# Stepwise mutation of a minibinder against 2-iminobutanoate/2-iminopropanoate deaminase

The target was 2-iminobutanoate/2-iminopropanoate deaminase.

Target sequence: MPKQVINPPTVHTPIGRGYAHAVRVGNTVYIAGQVALDAQGNLVGKGDIRAQTEQVFRNLQAVLEACGGSLRDLVKITVYLVRAEDIPTFREVRSRYLPQEPPASTLVVISRLASPDFLVEVEGIAVIGG

Starting binder: SEEEEEERRKRRAIRNLIRILRNILKKGSISEKAYEEFQLNSQIFGKVDKKLAAAIYRLVVKIYQRGGEKGLSDEERKELEEFIKELEEILKQ

Predicted starting complex, target first:
């Protein structure tokens, strides 16, 4: 099946940086890790895990909407945090964005993300349509 | 200046989008090469009008995913024509 690159204008641009926000193969969408950047590339919520997590879910939603889907179509997420004390806040925000039929989930705490300003990154897999 | 350069880039992106959408109307589909070009110009245009850019993007993604089968529906043709008109209005500003 041919792959389809999806880089919606509603999230920060990856063009020229060697990755796509999502790649679709058939009904399966592979979603690059989303970080707390708005569509203009500005950090949202410096030092603030709640604000950063909300922006990450908004970015996931924007990517999925560009594919004709929604957060409901997520079947798997992988969550990267850098501070273990942020787990409860992350879970609270996640429950608001993914209230029913949650995806399969992995959550890990790692030493750092690509920028020291990023407290959270979430990648995912969605199945849309069919 | 940087402001003038960015304005030129934004206007060029709009002209490129109009050309790409007209070619979709003419051919009933979008090639892989045109889709790659569309992606670049859509990102730039998103800085001008985020809502319109998102609406155009979603339609073109749907058309590309379909791969040319069945051609364009009447509704899709109407949407493309309206988007072209909206883009042309922005260029007049």

All structures and effects on binding were computed rather than measured.

## Step 1: A54Y+Y57K+Y64R

In the binder's third helix, A54 grazed target P9 and T10, and Y64 lay against target Q4. Binder Y57 packed along target I6–P9 and A66 and hydrogen-bonded to the N7 backbone. The predicted effect was negative, and the starting design remained the baseline. No reliable complex emerged, possibly because lysine could not replace Y57's broad ring.

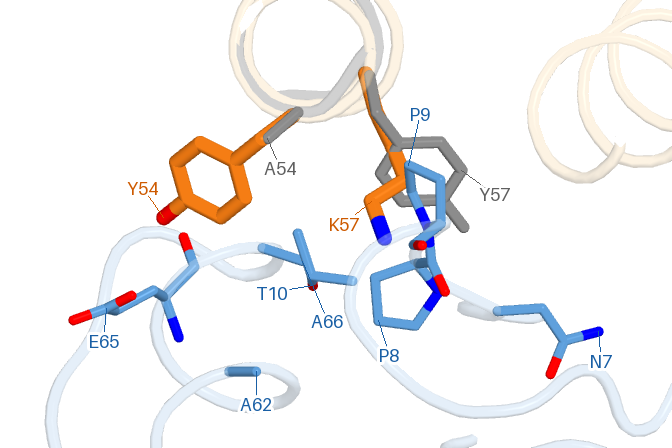
A54Y+Y57K, overlaid on the earlier pose near target N7–T10 and A66, with old side chains gray, new ones orange and target residues blue. These views use one predicted model apiece and draw its polar contacts as dashes; a bond that most other predictions lack is treated as absent in the text.

## Step 2: L40S+Y57E+Q65W

Binder L40, in the second helix, brushed target I15, Y57 covered target I6–P9, and Q65, in the third helix, rested on target R24. This combination had a negative predicted effect. Its placement was uncertain; glutamate may have suited the largely nonpolar surface beneath Y57 poorly.

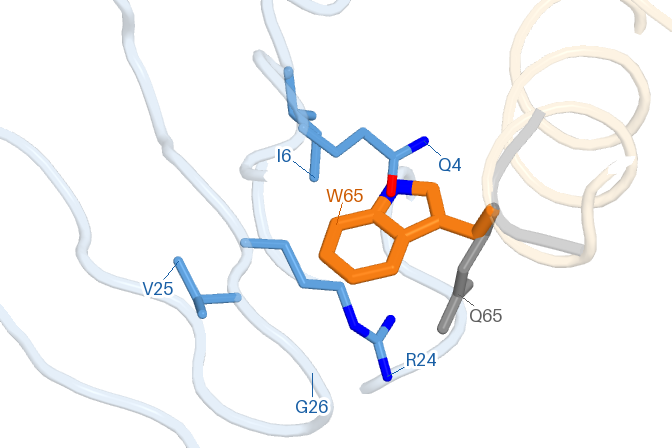
Q65W, overlaid on the earlier pose near target Q4 and R24.

## Step 3: K50Y+Y57A

The binder's K50 packed against target T10, beside the prolines covered by Y57. The predicted effect was negative, with no dependable binding mode. Alanine presumably left those prolines uncovered, although K50Y could also have contributed.

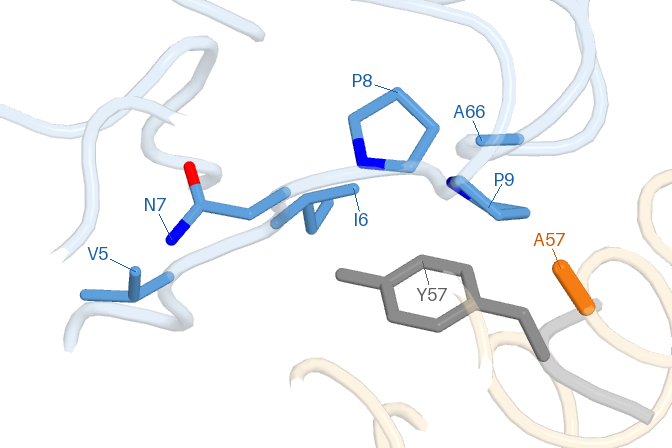
Y57A beside target I6–P9 and A66.

## Step 4: Y35T+A53L+Q65I

Binder Y35 leaned on target Q4 and hydrogen-bonded to the V5 backbone, while binder A53 and Q65 met target P9 and R24, respectively. Together the mutations were negative for predicted binding. The complex was unresolved; threonine may have been too short, or leucine too bulky.

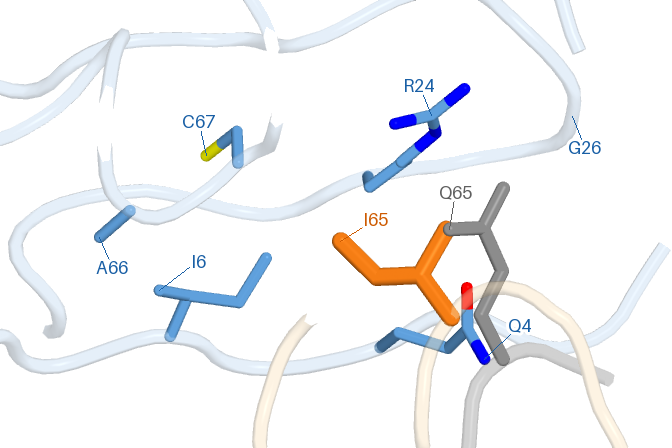
Q65I near target Q4, I6 and R24.

## Step 5: R58A+Q65E

Binder R58 skimmed target E65, A66 and G68, and binder Q65 adjoined target R24. A negative effect was predicted. Although glutamate could in principle pair with R24, no trustworthy pose was obtained, leaving the cause unclear.

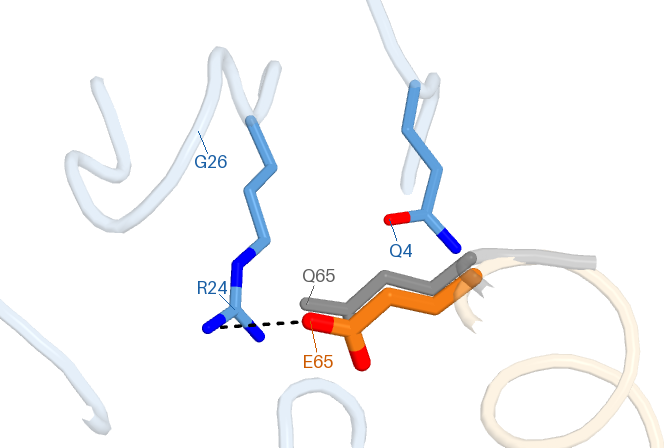
Q65E near target Q4 and R24.

## Step 6: K50M+A54I

Both binder residues faced target T10, K50 closely and A54 marginally. The predicted effect was negative, and the binder could not be placed reliably. Branched isoleucine might have crowded the neighboring target P9.

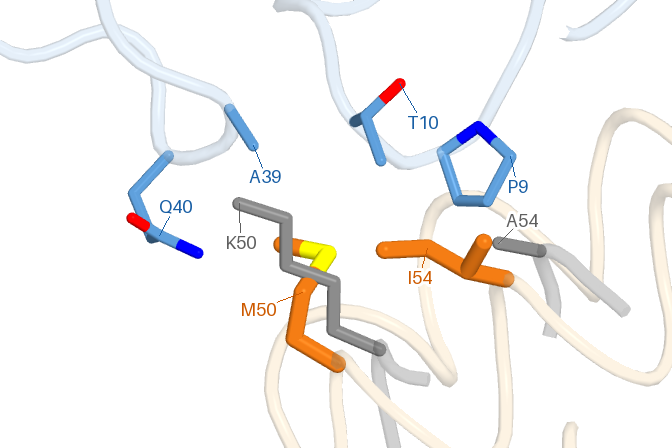
K50M+A54I beside target P9 and T10.

## Step 7: Q43W+V61S

Binder Q43 hydrogen-bonded to target T13 and the N7 and P8 backbone, and packed against T13 and I15. Binder V61 formed a backbone hydrogen bond to target Q4. The pair proved negative in the prediction, giving no credible pose. Rigid tryptophan perhaps could not reproduce glutamine's bonds to the loop.

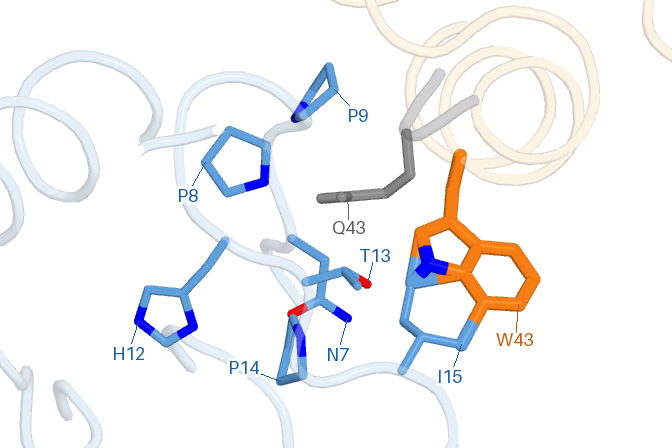
Q43W beside target N7–P9 and H12–I15.

## Step 8: L40I+K50I

Binder L40 had only glancing contact with target I15, whereas K50 lay against target T10. The predicted effect was positive, and this variant became the baseline. I40 packed against I15, I50 kept the T10 contact, and binder Q65 gained packing on target Q4. Better nonpolar fit was a plausible cause, but neither isoleucine was tested alone.

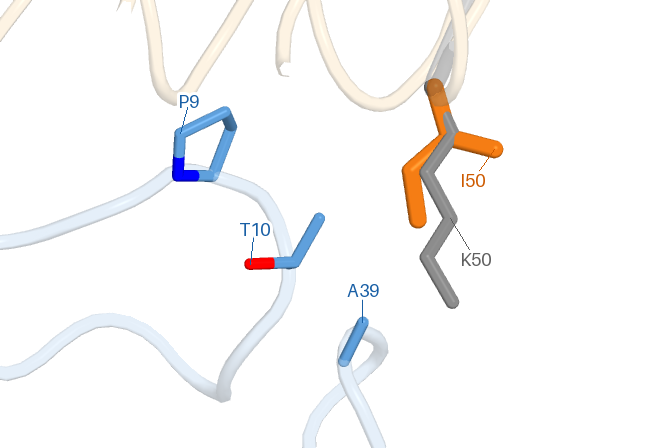
K50I near target P9, T10 and A39.

## Step 9: R58K+Q65L+E86Q

Binder R58 bordered target E65, A66 and G68, while Q65 now packed against and hydrogen-bonded to target Q4 and R24. E86, in the binder's fourth helix, made no lasting contact. The predicted effect was neutral, so the baseline stood. K58 remained peripheral and Q86 unengaged. L65 kept the packing without the hydrogen bonds, suggesting that these were dispensable.

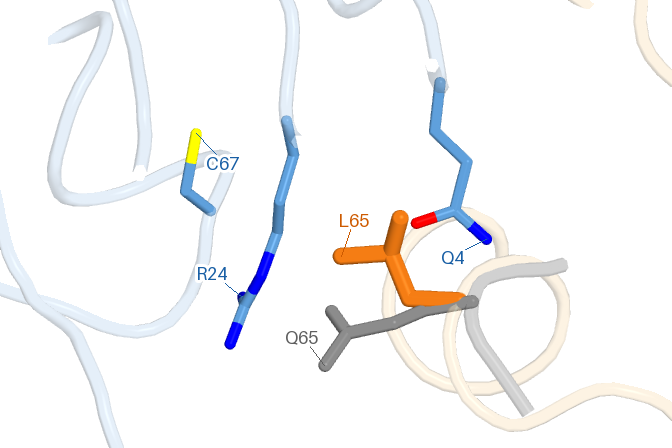
Q65L near target Q4 and R24.

## Step 10: Y57W+Q65F

Binder Y57 spanned target I6–P9 and A66, and Q65 bridged target Q4 and R24. The predicted effect was strongly negative. No reliable pose remained, hinting that an aromatic ring alone was insufficient at position 57, though F65 might also have interfered.

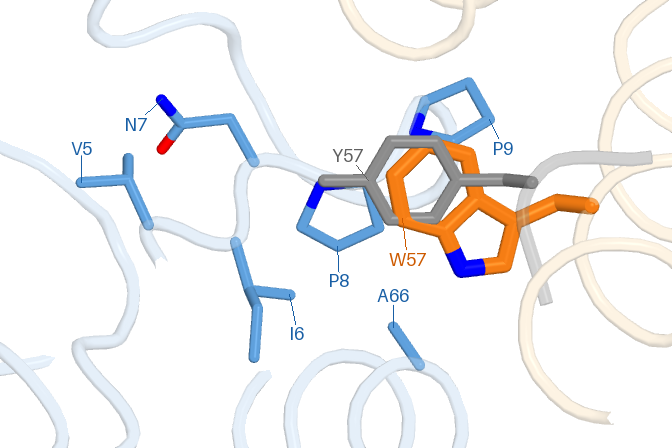
Y57W beside target I6–P9 and A66.

## Step 11: F38V+Y64D+E86Q

Of these binder residues, only Y64 steadily touched the target, packing on Q4. A strongly positive effect was predicted, and all three mutations entered the baseline. D64 hydrogen-bonded to target Q4, which regained contacts with binder Y35 and V61 but lost packing from Q65. V38 and Q86 stayed off the interface. A small carboxylate may have suited Q4's amide better than a ring did, although an indirect contribution from the other mutations remained possible.

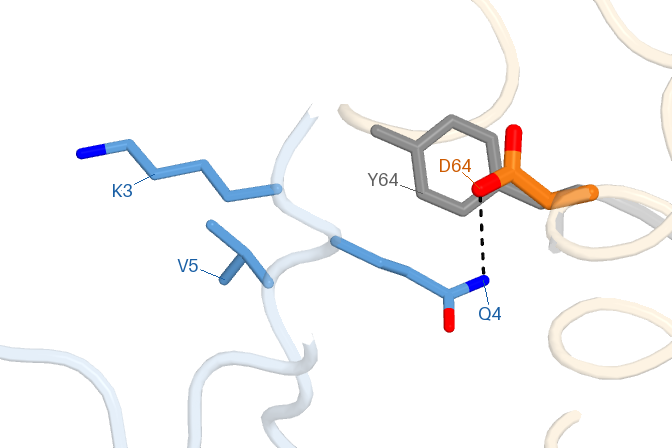
Y64D beside target K3, Q4 and V5.

## Step 12: S42A+Q43R+A55R

Binder S42 packed on target P9, Q43 bonded to the target's N7 and P8 backbone and rested on T13, and A55 had no stable contact. The predicted effect was positive, making this the new baseline. R43 bonded to the backbone of target P8 and V11 while retaining T13 packing, so its long, hydrogen-donating side chain may have fitted the loop's carbonyls better. A42 only grazed P9, and R55 stayed clear of the target. Binder Q39 lost its bond to target N7, and I40 its packing on target I15.

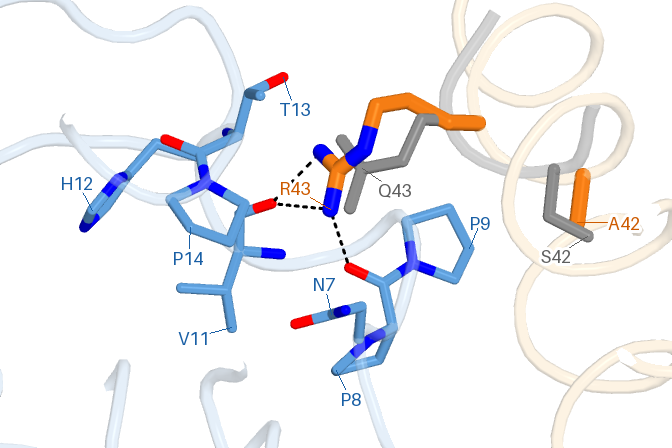
Q43R+S42A beside target N7–P9 and V11–P14.

## Step 13: Y57L+R58E+V61A

Binder Y57 still covered target N7–P9 and A66, R58 lay near target E65, and V61's backbone bonded to target Q4. These mutations had a large negative predicted effect, and the pose became uncertain. Leucine lacked tyrosine's ring and hydroxyl, and E58 may have been repelled by target E65.

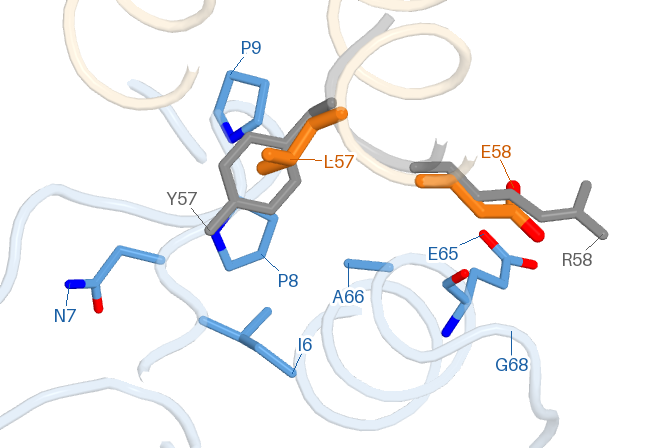
Y57L+R58E near target I6–P9, E65 and A66.

## Step 14: A42P+R43T

Binder A42 lightly touched target P9, while R43 held the target's P8–T13 loop. The prediction was strongly negative. T43 had no persistent contact and P42 merely brushed target T13. Binder Q39, F45 and V61 picked up target N7, P9 and I6, respectively, without compensating. Threonine was probably too short, and proline may have distorted the helix.

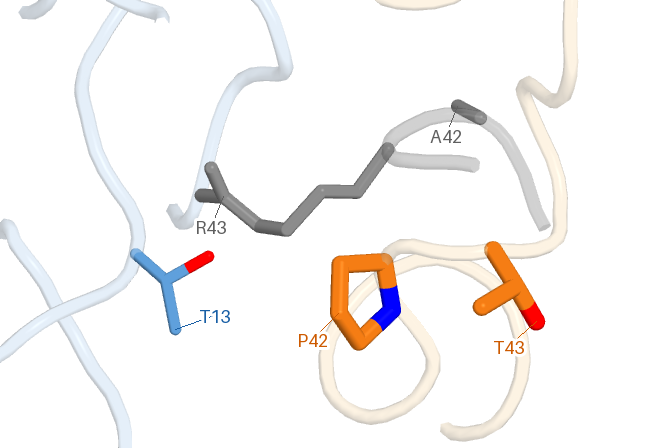
R43T+A42P near target T13, with the old binder overlaid on the new pose.

## Step 15: R58L+V61F

Binder R58 sat at the edge of target E65, A66 and G68, and V61 bonded to target Q4 through its backbone. The predicted effect was sharply negative. Both new residues packed on target C67, and F61 also packed on Q4 and I6, keeping its backbone bond. Binder Q39 regained its bond to target N7, while Q65 lost its bond to target R24. The contacts did not readily explain so large a decline.

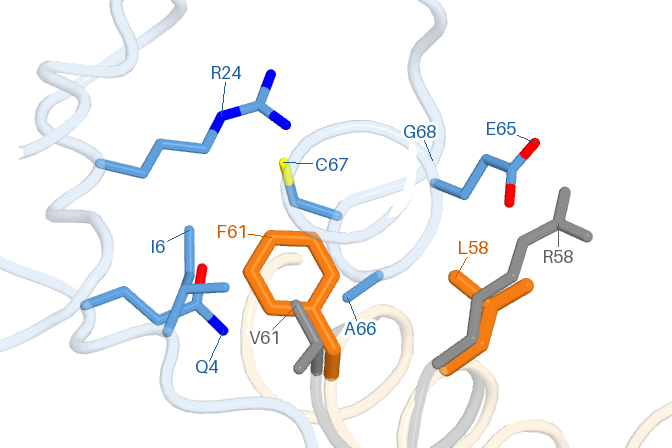
V61F+R58L near target Q4, I6 and E65–G68.

## Step 16: Q39N+Q65R

Binder Q39 now only skirted target V5–N7, while Q65 packed against and hydrogen-bonded to target R24. The predicted effect was negligible, and the baseline was kept. N39 remained marginal. R65 still packed on R24 and bonded to target N27 and the G26 backbone, gains perhaps offset by repulsion between the two arginines.

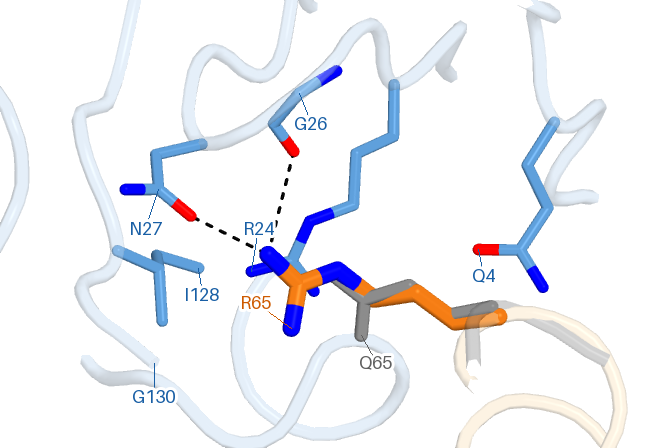
Q65R near target R24, G26 and N27.

## Final design and target preferences

The best design came from step 12 and carried F38V+L40I+S42A+Q43R+K50I+A55R+Y64D+E86Q. It had a confidently modelled interface, and its predicted binding was far better than the starting design's.

Final binder: SEEEEEERRKRRAIRNLIRILRNILKKGSISEKAYEEVQINARIFGKVDIKLAARIYRLVVKIDQRGGEKGLSDEERKELEEFIKQLEEILKQ

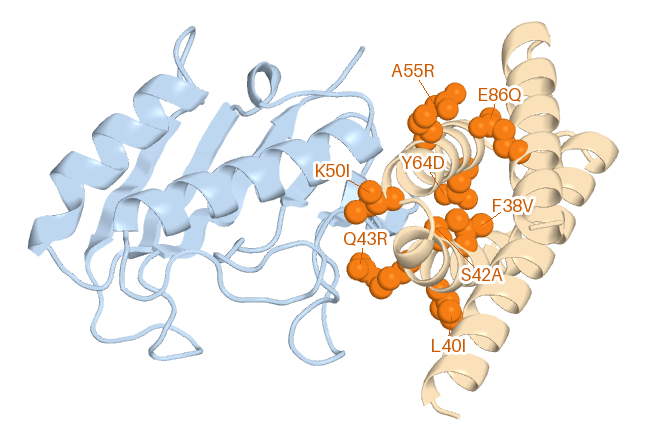
The final complex, with the target pale blue, the binder pale orange and mutated side chains as orange spheres.

The predictions favored a binder that followed the target's N-terminal strand and loop, Q4–T13, combining backbone hydrogen bonds with close packing. Tyrosine was preferred at binder position 57, over target P8 and P9: every variant replacing it fared worse, though each carried other mutations. A long hydrogen-bond donor, R43, suited the loop backbone, while nonpolar I50 and small A53 met target T10 and P9. Target Q4 was engaged by the ring of binder Y35, the backbone of V61 and the short, acidic D64. Binder position 65, beside target R24, accommodated glutamine, leucine or arginine.

The predictions argued against replacing binder Y57, shortening R43, placing proline at position 42 or adding hydrophobic bulk at positions 58 and 61 together. These preferences all rested on combined mutations, so individual contributions remained inferences.